An acidic protein with few exposed hydrophobic side chains poses a chemical problem: a binder has to cover the greasy patches while accommodating the charged and polar groups around them. Here the target was acyl carrier protein from Streptococcus, the site spanned a helix and neighboring loops, and the binder was a nanobody.

Target sequence: MTKDEIYARIQKILVEQKGEDFLISPDLSLNDQIAEDSVEVMEFVISLEDEFGMDISDHDIENLTTLSDIVSYIQNKNVR

Starting nanobody: QVQLVESGGGVVQPGRSLRLSCAASGFTLGDYTAGWYRQAPGKQRELVASIFSSDSPTYYADSVKGRFTISRDNSKNTMYLQMNSLKPEDTAVYYCAKITGTGDGKNELVWGQGTQVTVSS

Predicted complex (target, then binder):
Amino acid sequence: MTKDEIYARIQKILVEQKGEDFLISPDLSLNDQIAEDSVEVMEFVISLEDEFGMDISDHDIENLTTLSDIVSYIQNKNVR
Amino acid sequence: QVQLVESGGGVVQPGRSLRLSCAASGFTLGDYTAGWYRQAPGKQRELVASIFSSDSPTYYADSVKGRFTISRDNSKNTMYLQMNSLKPEDTAVYYCAKITGTGDGKNELVWGQGTQVTVSS
């Protein structure tokens, strides 16, 4: 998958979770701007796992700071 | 002092093209994610297309993919929406918007005044 395709799918997920005016940017912070608490972090991560057909370990989540980090992680796991 | 001004709207026939412009002042447009939204009468405002800062991909709503192209000219501090193959369903007020920044306004948008696009025969 290209990064464009991954960003587009995430834009749709976040419109459903946060509202129609929510605009993604590569520098959005997972813990500050995408989610307000650990429950929202895990809800978003579960949505990513379901959308992209993968498992994201708690260790890997700790290393994912921005949306661009998340997109690169997804692309690297789905390279094939 | 931060301002977005849309222009280029009008009344056109189906199948024709129109180019919208969003001139930015008081900030450098290329440093922020920005996009085009539209709102038809009685409808919820929707994201049409967005463009990230340098080396970033673009986004398009499914309803406009292949017909609309977002672009930016950083030398003019201006964002564009090229709208080809216009349909009556594209009739709306089109707004440009940008993210206010990660430090103060988490996913808050600054909006332009809007420009009307009417597609009718």
């Amino acid at each position: 998958m290209t990064k464009d395709e991954i960003y587009a799918r995430i834009q749709k997920i976040l419109v459903e979770q946060k509202g129609e005016d929510f605009l993604i940017s590569p520098d959005l912070s997972l813990n500050d701007q995408i989610a307000e608490d650990s429950v929202e972090v895990m809800e978003f991560v579960i949505s990513l796992e379901d959308e992209f057909g993968m498992d994201i370990s708690d260790h890997d989540i700790e290393n994912l700071t921005t949306l661009s980090d998340i997109v690169s992680y997804i692309q690297n796991k789905n390279v094939r | 002092q931060v301002q977005l001004v849309e222009s280029g709207g009008g009344v056109v026939q189906p199948g024709r093209s129109l180019r919208l412009s969003c001139a930015a002042s008081g900030f450098t447009l290329g440093d922020y994610t920005a996009g085009w939204y539209r709102q038809a009468p009685g409808k919820q405002r929707e994201l049409v297309a967005s463009i990230f800062s340098s080396d970033s991909p673009t986004y398009y709503a499914d309803s406009v993919k292949g017909r609309f192209t977002i672009s930016r000219d950083n030398s003019k501090n201006t964002m564009y929406l090229q709208m080809n193959s216009l349909k009556p369903e594209d009739t709306a007020v089109y707004y440009c918007a940008k993210i206010t920044g990660t430090g103060d306004g988490k996913n808050e948008l600054v909006w332009g005044q809007g420009t009307q696009v009417t597609v009718s025969s």

All structures and binding effects described here were computed, not measured. Residues are numbered sequentially along each chain rather than by an antibody scheme, and every mutation is in the binder.

## Candidate 1: p.Thr102Val/p.Asn107Arg

In the binder's CDR3 loop, Thr102 grazed target Gln33, while Asn107 lay against target Phe22 and hydrogen-bonded to the backbone of Leu23. As far as predicted binding went, the pair was highly detrimental compared with the starting design. No reliable bound arrangement emerged, so neither mutation could be singled out.

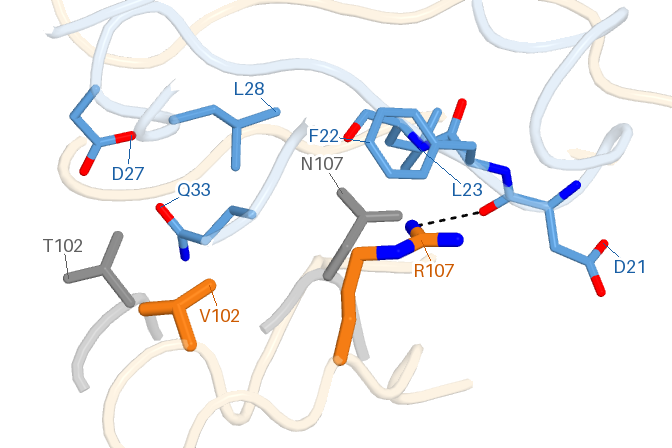
The p.Thr102Val/p.Asn107Arg sites near target Phe22, Leu23 and Gln33, with old side chains gray, new ones orange and target residues blue. Here and below, any dashes link polar atoms that lie close in one sampled model; the text goes by what most predictions agree on, which may be fewer bonds.

## Candidate 2: p.Pro57Asp

Pro57, in CDR2, rested on Asp4 and Tyr7 of the target helix. All told, the variant was predicted to bind far more weakly than the current lead, still the starting design. It could not be placed with confidence, but repulsion between the new carboxylate and target Asp4 was a plausible cause.

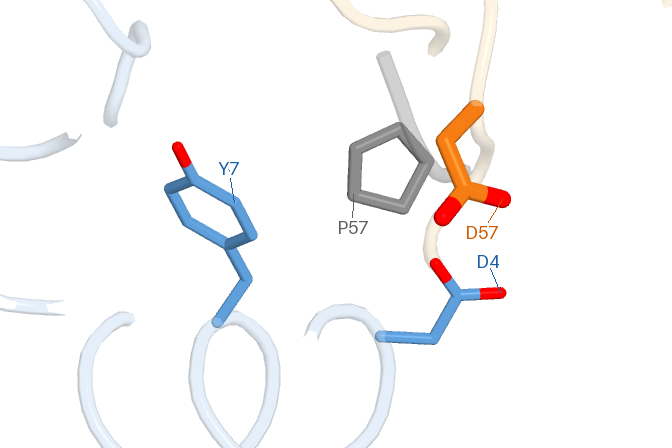
The p.Pro57Asp variant laid onto the earlier design's pose, beside target Asp4 and Tyr7.

## Candidate 3: p.Ile99Leu

Ile99, in CDR3, sat against target Leu23. When binding was modelled, the result was a gain, and this variant became the current lead. Leu99 made light contact with target Leu23, Ser25 and Leu28. Moving the side chain's branch one carbon outward may have suited the loop's shape while preserving hydrophobic character.

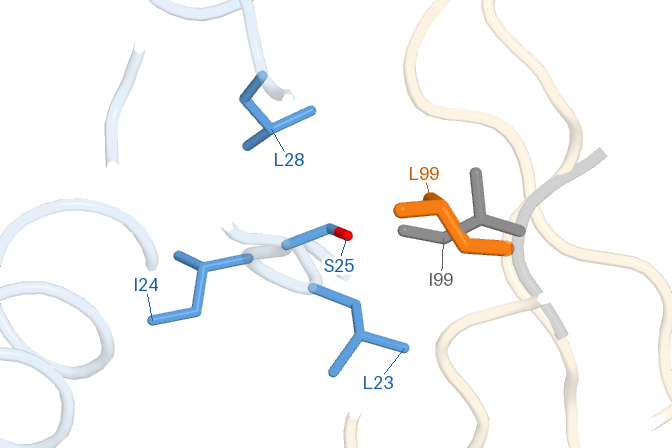
The p.Ile99Leu site with target Leu23, Ile24, Ser25 and Leu28.

## Candidate 4: p.Ser50Asp/p.Tyr59Trp

In CDR2, Ser50 brushed target Leu23, and Tyr59 covered target Ala8 and Gln11. For predicted binding, these mutations were severely detrimental. The complex had no dependable geometry. A charge beside a hydrophobic leucine or an oversized ring against the helix could each have been responsible.

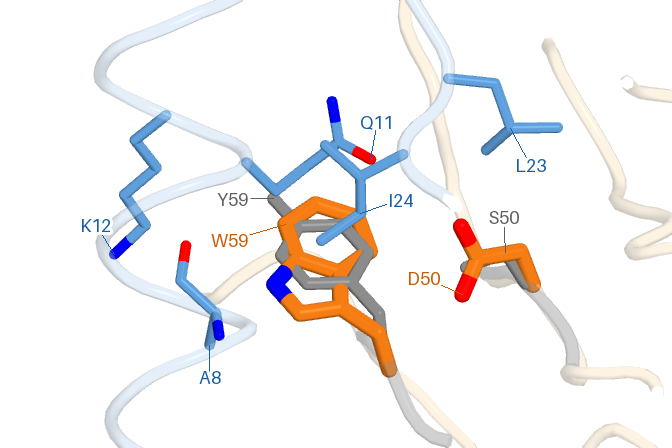
The p.Ser50Asp/p.Tyr59Trp variant superimposed on the earlier pose, near target Ala8, Gln11 and Leu23.

## Candidate 5: p.Phe52Trp/p.Pro57Asn

Binder Phe52 bridged the target's helix and loop, contacting Tyr7, Ile24, Ser25 and Pro26, while its CDR2 neighbor Pro57 met target Asp4 and Tyr7. Overall, the variant was expected to bind much more weakly than the current lead. Its placement was uncertain. Tryptophan may have overfilled the space between helix and loop, though its effect could not be separated from the asparagine's.

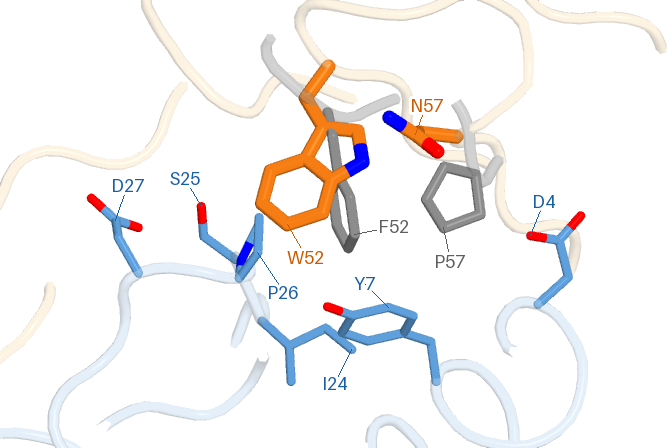
The p.Phe52Trp/p.Pro57Asn variant overlaid on the earlier pose, with target Asp4, Tyr7, Ile24 and Pro26.

## Candidate 6: p.Ser50Met

The binder's small Ser50 only just reached target Leu23. The computed binding result was a large loss relative to the current lead. No convincing complex was obtained. Since methionine is uncharged, a shortage of room was a reasonable guess, and one that would also fit the earlier aspartate.

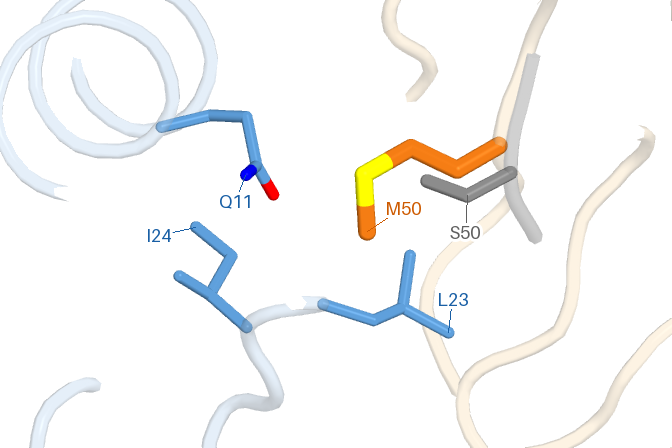
The p.Ser50Met site with target Gln11, Leu23 and Ile24.

## Candidate 7: p.Pro57Gly/p.Asn107Tyr

Binder Pro57 leaned on target Asp4 and Tyr7, and binder Asn107 engaged target Phe22 and the Leu23 backbone. As far as modelled binding went, the pair was beneficial, and both mutations joined Leu99 in the current lead.

Gly57 retained only a faint contact with target Asp4. Tyr107 kept the asparagine's interactions and also reached target Leu28, while binder Thr102 gained packing and a hydrogen bond with target Asp27. Broader coverage of the hydrophobic loop may have helped, as may a more flexible CDR2.

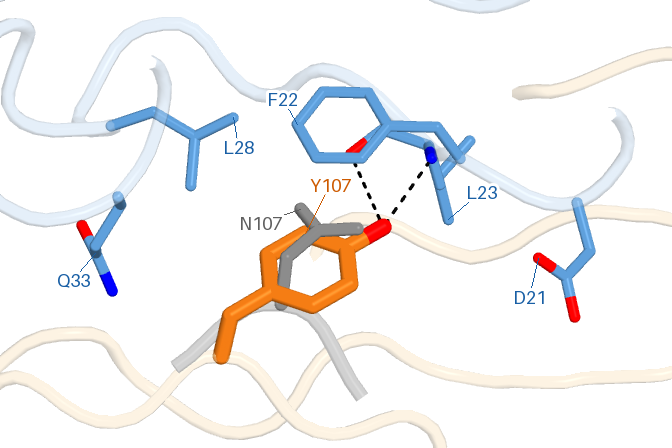
The p.Asn107Tyr site with target Phe22, Leu23, Leu28 and Gln33.

## Candidate 8: p.Asp55Phe

Asp55, in CDR2, had no persistent contact with the target. All told, the variant was predicted to bind more weakly than the current lead. Phe55 settled on target Pro26, but binder Phe52 lost target Ser25, and binder Thr102 lost its hold on target Asp27. The new ring seemed to gain its contact by disturbing others.

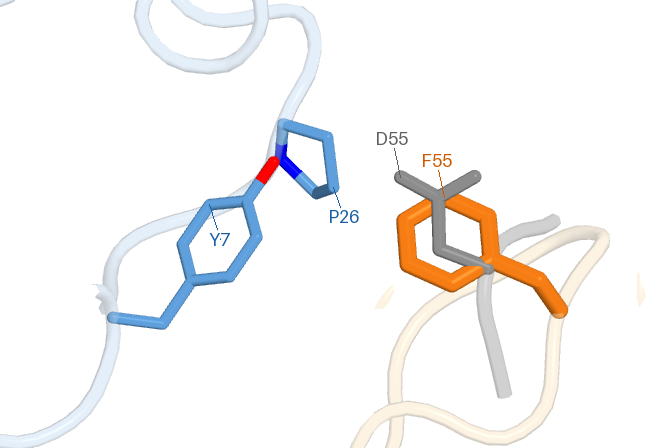
The p.Asp55Phe site beside target Tyr7 and Pro26.

## Candidate 9: p.Lys106Asn/p.Leu109Ile

In CDR3, Lys106 hydrogen-bonded through its backbone to target Gln33, and Leu109 lay against target Leu23. The binding prediction was rough parity with the current lead, which was retained. Asn106 skimmed target Gln33, and Ile109 rested on target Asp21. Probably little was lost because the lysine had formed no salt bridge and isoleucine resembles leucine.

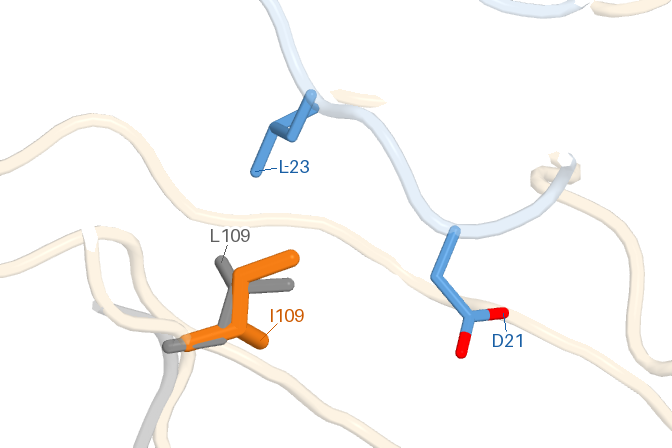
The p.Leu109Ile site with target Asp21 and Leu23.

## Candidate 10: p.Gly57Tyr/p.Tyr59Glu

Both binder residues faced the helix, Gly57 grazing target Asp4 and Tyr59 covering target Ala8 and Gln11. In terms of expected binding, the combination was strongly detrimental. With no trustworthy complex, the possible causes included crowding at position 57 and the exchange of a packing ring for a negative charge against an acidic protein.

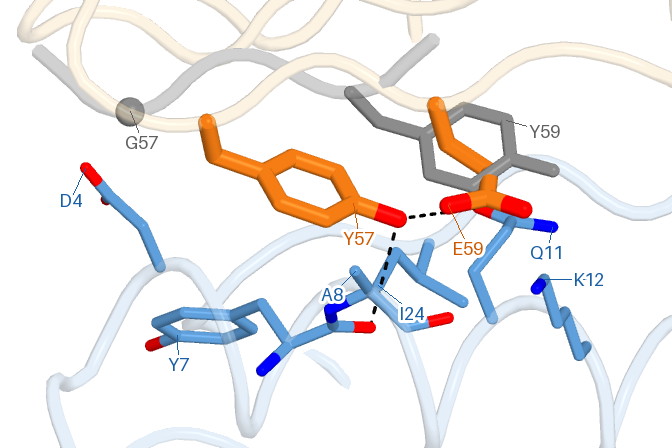
The p.Gly57Tyr/p.Tyr59Glu sites with target Asp4, Tyr7, Ala8 and Gln11.

## Candidate 11: p.Phe52Asn/p.Gly57Glu

Binder Phe52 nestled among target Tyr7, Ile24, Ser25 and Pro26, and binder Gly57 lay near target Asp4. On the whole, this variant was computed to bind far more weakly. Its position on the target was unresolved. Losing the central ring could have been costly, and so could placing another acid near target Asp4.

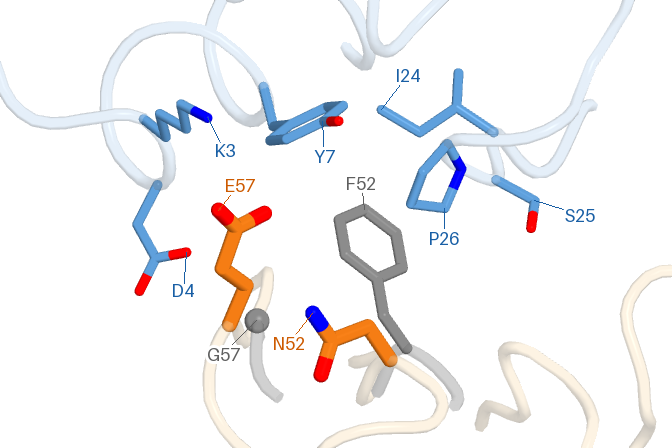
The p.Phe52Asn/p.Gly57Glu variant laid onto the earlier pose, with target Asp4, Tyr7, Ile24 and Pro26.

## Candidate 12: p.Asp55Glu

This mutation lengthened binder Asp55, which lacked a regular target partner, by one carbon. Modelled binding came out about level with the current lead, which stayed in place. Glu55 hydrogen-bonded to target Tyr7 and contacted Pro26. Exposed hydrogen bonds compete with water, which may explain why the added contacts brought no clear benefit.

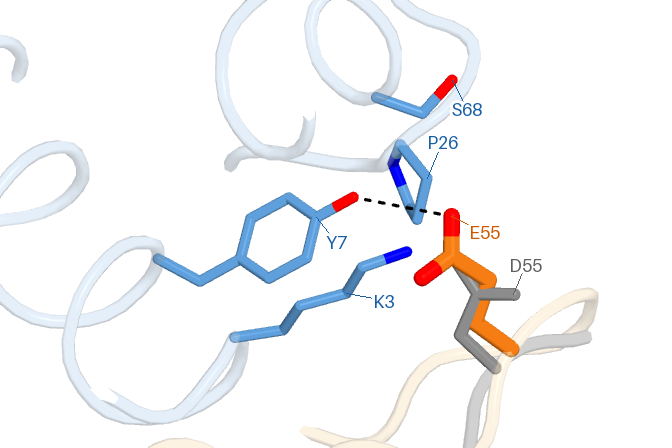
The p.Asp55Glu site with target Lys3, Tyr7, Pro26 and Ser68.

## Candidate 13: p.Thr102Met/p.Leu109Lys

Binder Thr102 touched target Asp27 and Gln33, hydrogen-bonding to the former, and binder Leu109 covered target Leu23. As far as predicted binding went, the pair was detrimental.

Met102 scarcely reached target Asp27, and Lys109 hydrogen-bonded to the backbone of target Asp21. Binder Leu47 gained a backbone hydrogen bond with target Glu20, and binder Leu99 closed onto target Leu23. However, binder Trp111 lost target Asp21, and binder Glu46 approached the like-charged target Glu20. Repulsion and lost contacts may have outweighed the additions.

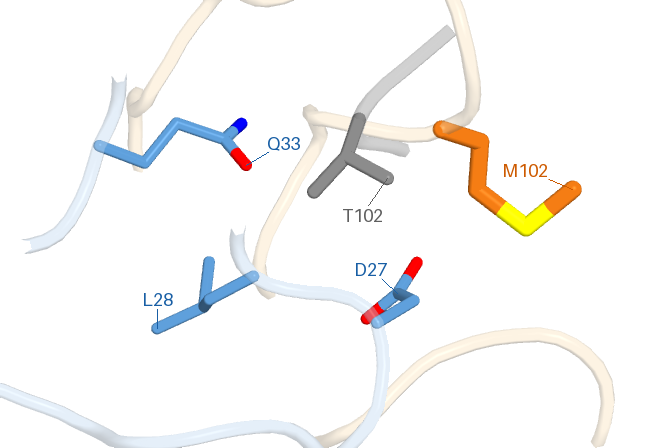
The p.Thr102Met site with target Asp27, Leu28 and Gln33.

## Candidate 14: p.Gly101Leu/p.Tyr107Pro

In CDR3, Gly101 made no lasting target contact, while Tyr107 lay on target Phe22 and Leu28 and hydrogen-bonded to the Leu23 backbone. All told, the variant was predicted to bind more strongly, and it became the current lead.

Leu101 brushed target Gln33, and Pro107 sat against target Phe22 and Gln33, giving up the hydrogen bond. Binder Thr102 lost target Asp27, but binder Lys106 gained a salt bridge with target Glu36 and a hydrogen bond to the Asp32 backbone. Both mutations restrict backbone freedom, so together they may have shaped CDR3 to bring the lysine into play.

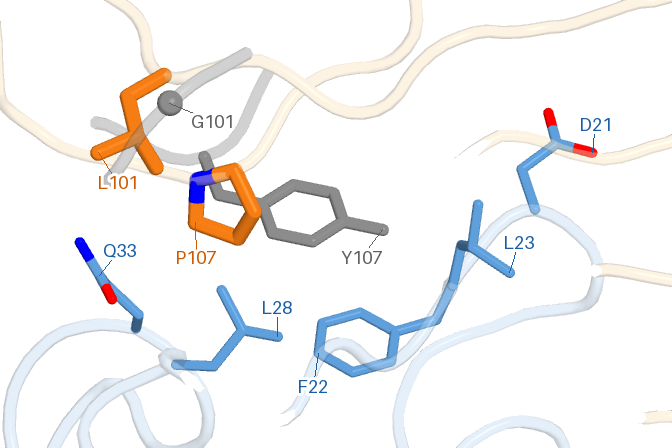
The p.Gly101Leu/p.Tyr107Pro sites with target Phe22, Leu23, Leu28 and Gln33.

## Candidate 15: p.Thr58Leu/p.Lys106Asn

Thr58, in CDR2, lightly touched target Asp4, and binder Lys106 held target Glu36 and the Asp32 backbone. When binding was computed, the result was a loss relative to the current lead.

Leu58 kept the light touch, Asn106 had no stable target partner, and binder Tyr37 lost its packing against target Asp21. The same lysine mutation had been tolerated in candidate 9, before the salt bridge existed. That pointed to the lost charge pair, although Leu58 may have contributed.

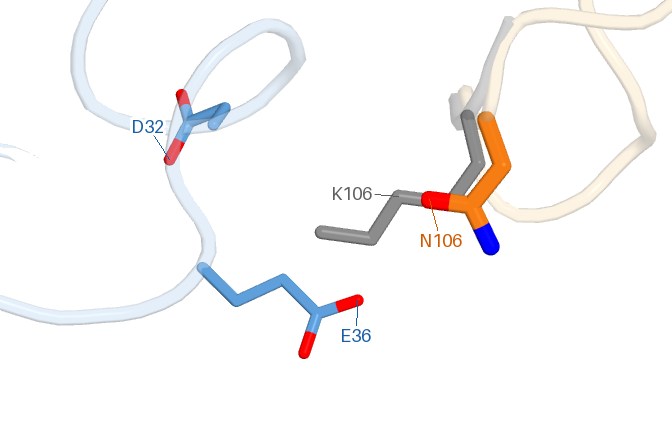
The p.Lys106Asn site with target Asp32 and Glu36.

## Candidate 16: p.Tyr59Ile

Binder Tyr59 rested on target Ala8 and Gln11. For predicted binding, the mutation was roughly neutral, and it was not carried forward. Ile59 contacted target Tyr7, Ala8 and Ile24, while binder Tyr37 again lost its packing against target Asp21. One set of nonpolar contacts apparently replaced another, suggesting that the ring was not essential.

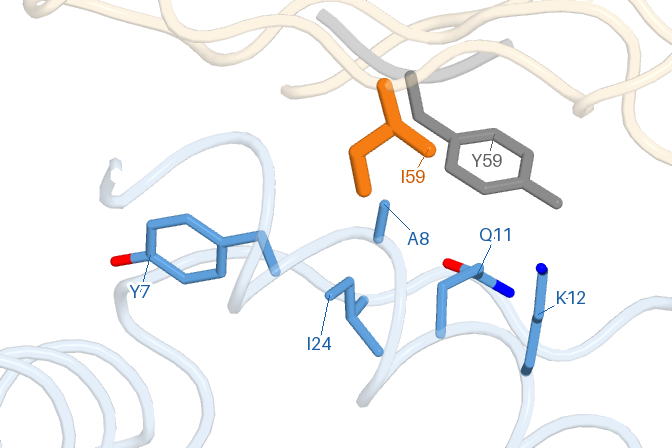
The p.Tyr59Ile site with target Tyr7, Ala8, Gln11 and Ile24.

## What the predictions favored

The best design overall was candidate 14, which differed from the start by p.Pro57Gly/p.Ile99Leu/p.Gly101Leu/p.Asn107Pro. It was predicted to bind far better than the start, with a confidently modelled interface.

Final sequence: QVQLVESGGGVVQPGRSLRLSCAASGFTLGDYTAGWYRQAPGKQRELVASIFSSDSGTYYADSVKGRFTISRDNSKNTMYLQMNSLKPEDTAVYYCAKLTLTGDGKPELVWGQGTQVTVSS

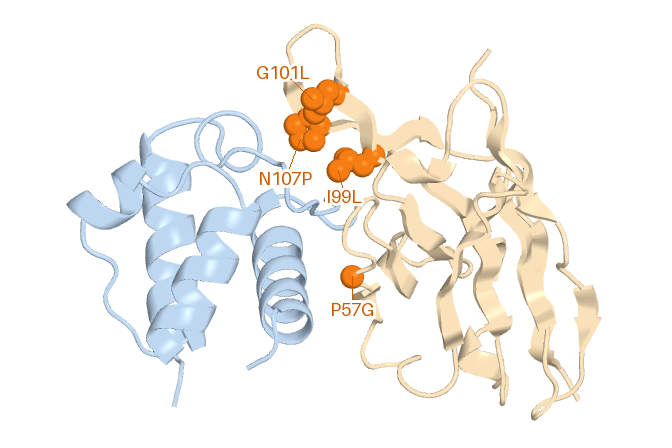
The whole final complex, with the target pale blue, the binder pale orange and side chains that differ from the start as orange spheres.

The predictions favored a hydrophobic center. The binder's Phe52 spanned helix and loop, its Leu47 and Leu109 covered target Leu23, and its Leu99 met target Leu28. Leucine at 99 was the only improvement isolated by a single mutation. Against the helix, binder position 59 accepted either tyrosine or isoleucine. Position 107 stayed on target Phe22 in every lead, faring best as proline alongside Leu101.

Around that center, the favored design matched charges: binder Arg45 with target Asp21, binder Asp62 with target Lys12, and binder Lys106 with target Glu36. Binder Thr33 hydrogen-bonded to target Ser25, and binder Tyr37 and Trp111 lay against target Asp21. Of these binder residues, only Lys106 was varied.

The predictions argued for keeping binder positions 50 and 57 small, and against methionine at 50, an acid at 57 or phenylalanine at 55. Replacing Phe52, or introducing tryptophan or glutamate at 59, arginine at 107 or lysine at 109, also fared poorly, though only ever in paired mutations. Above all, the models favored close-fitting nonpolar side chains over the target's hydrophobic patch, with charges placed where an opposite charge could meet them.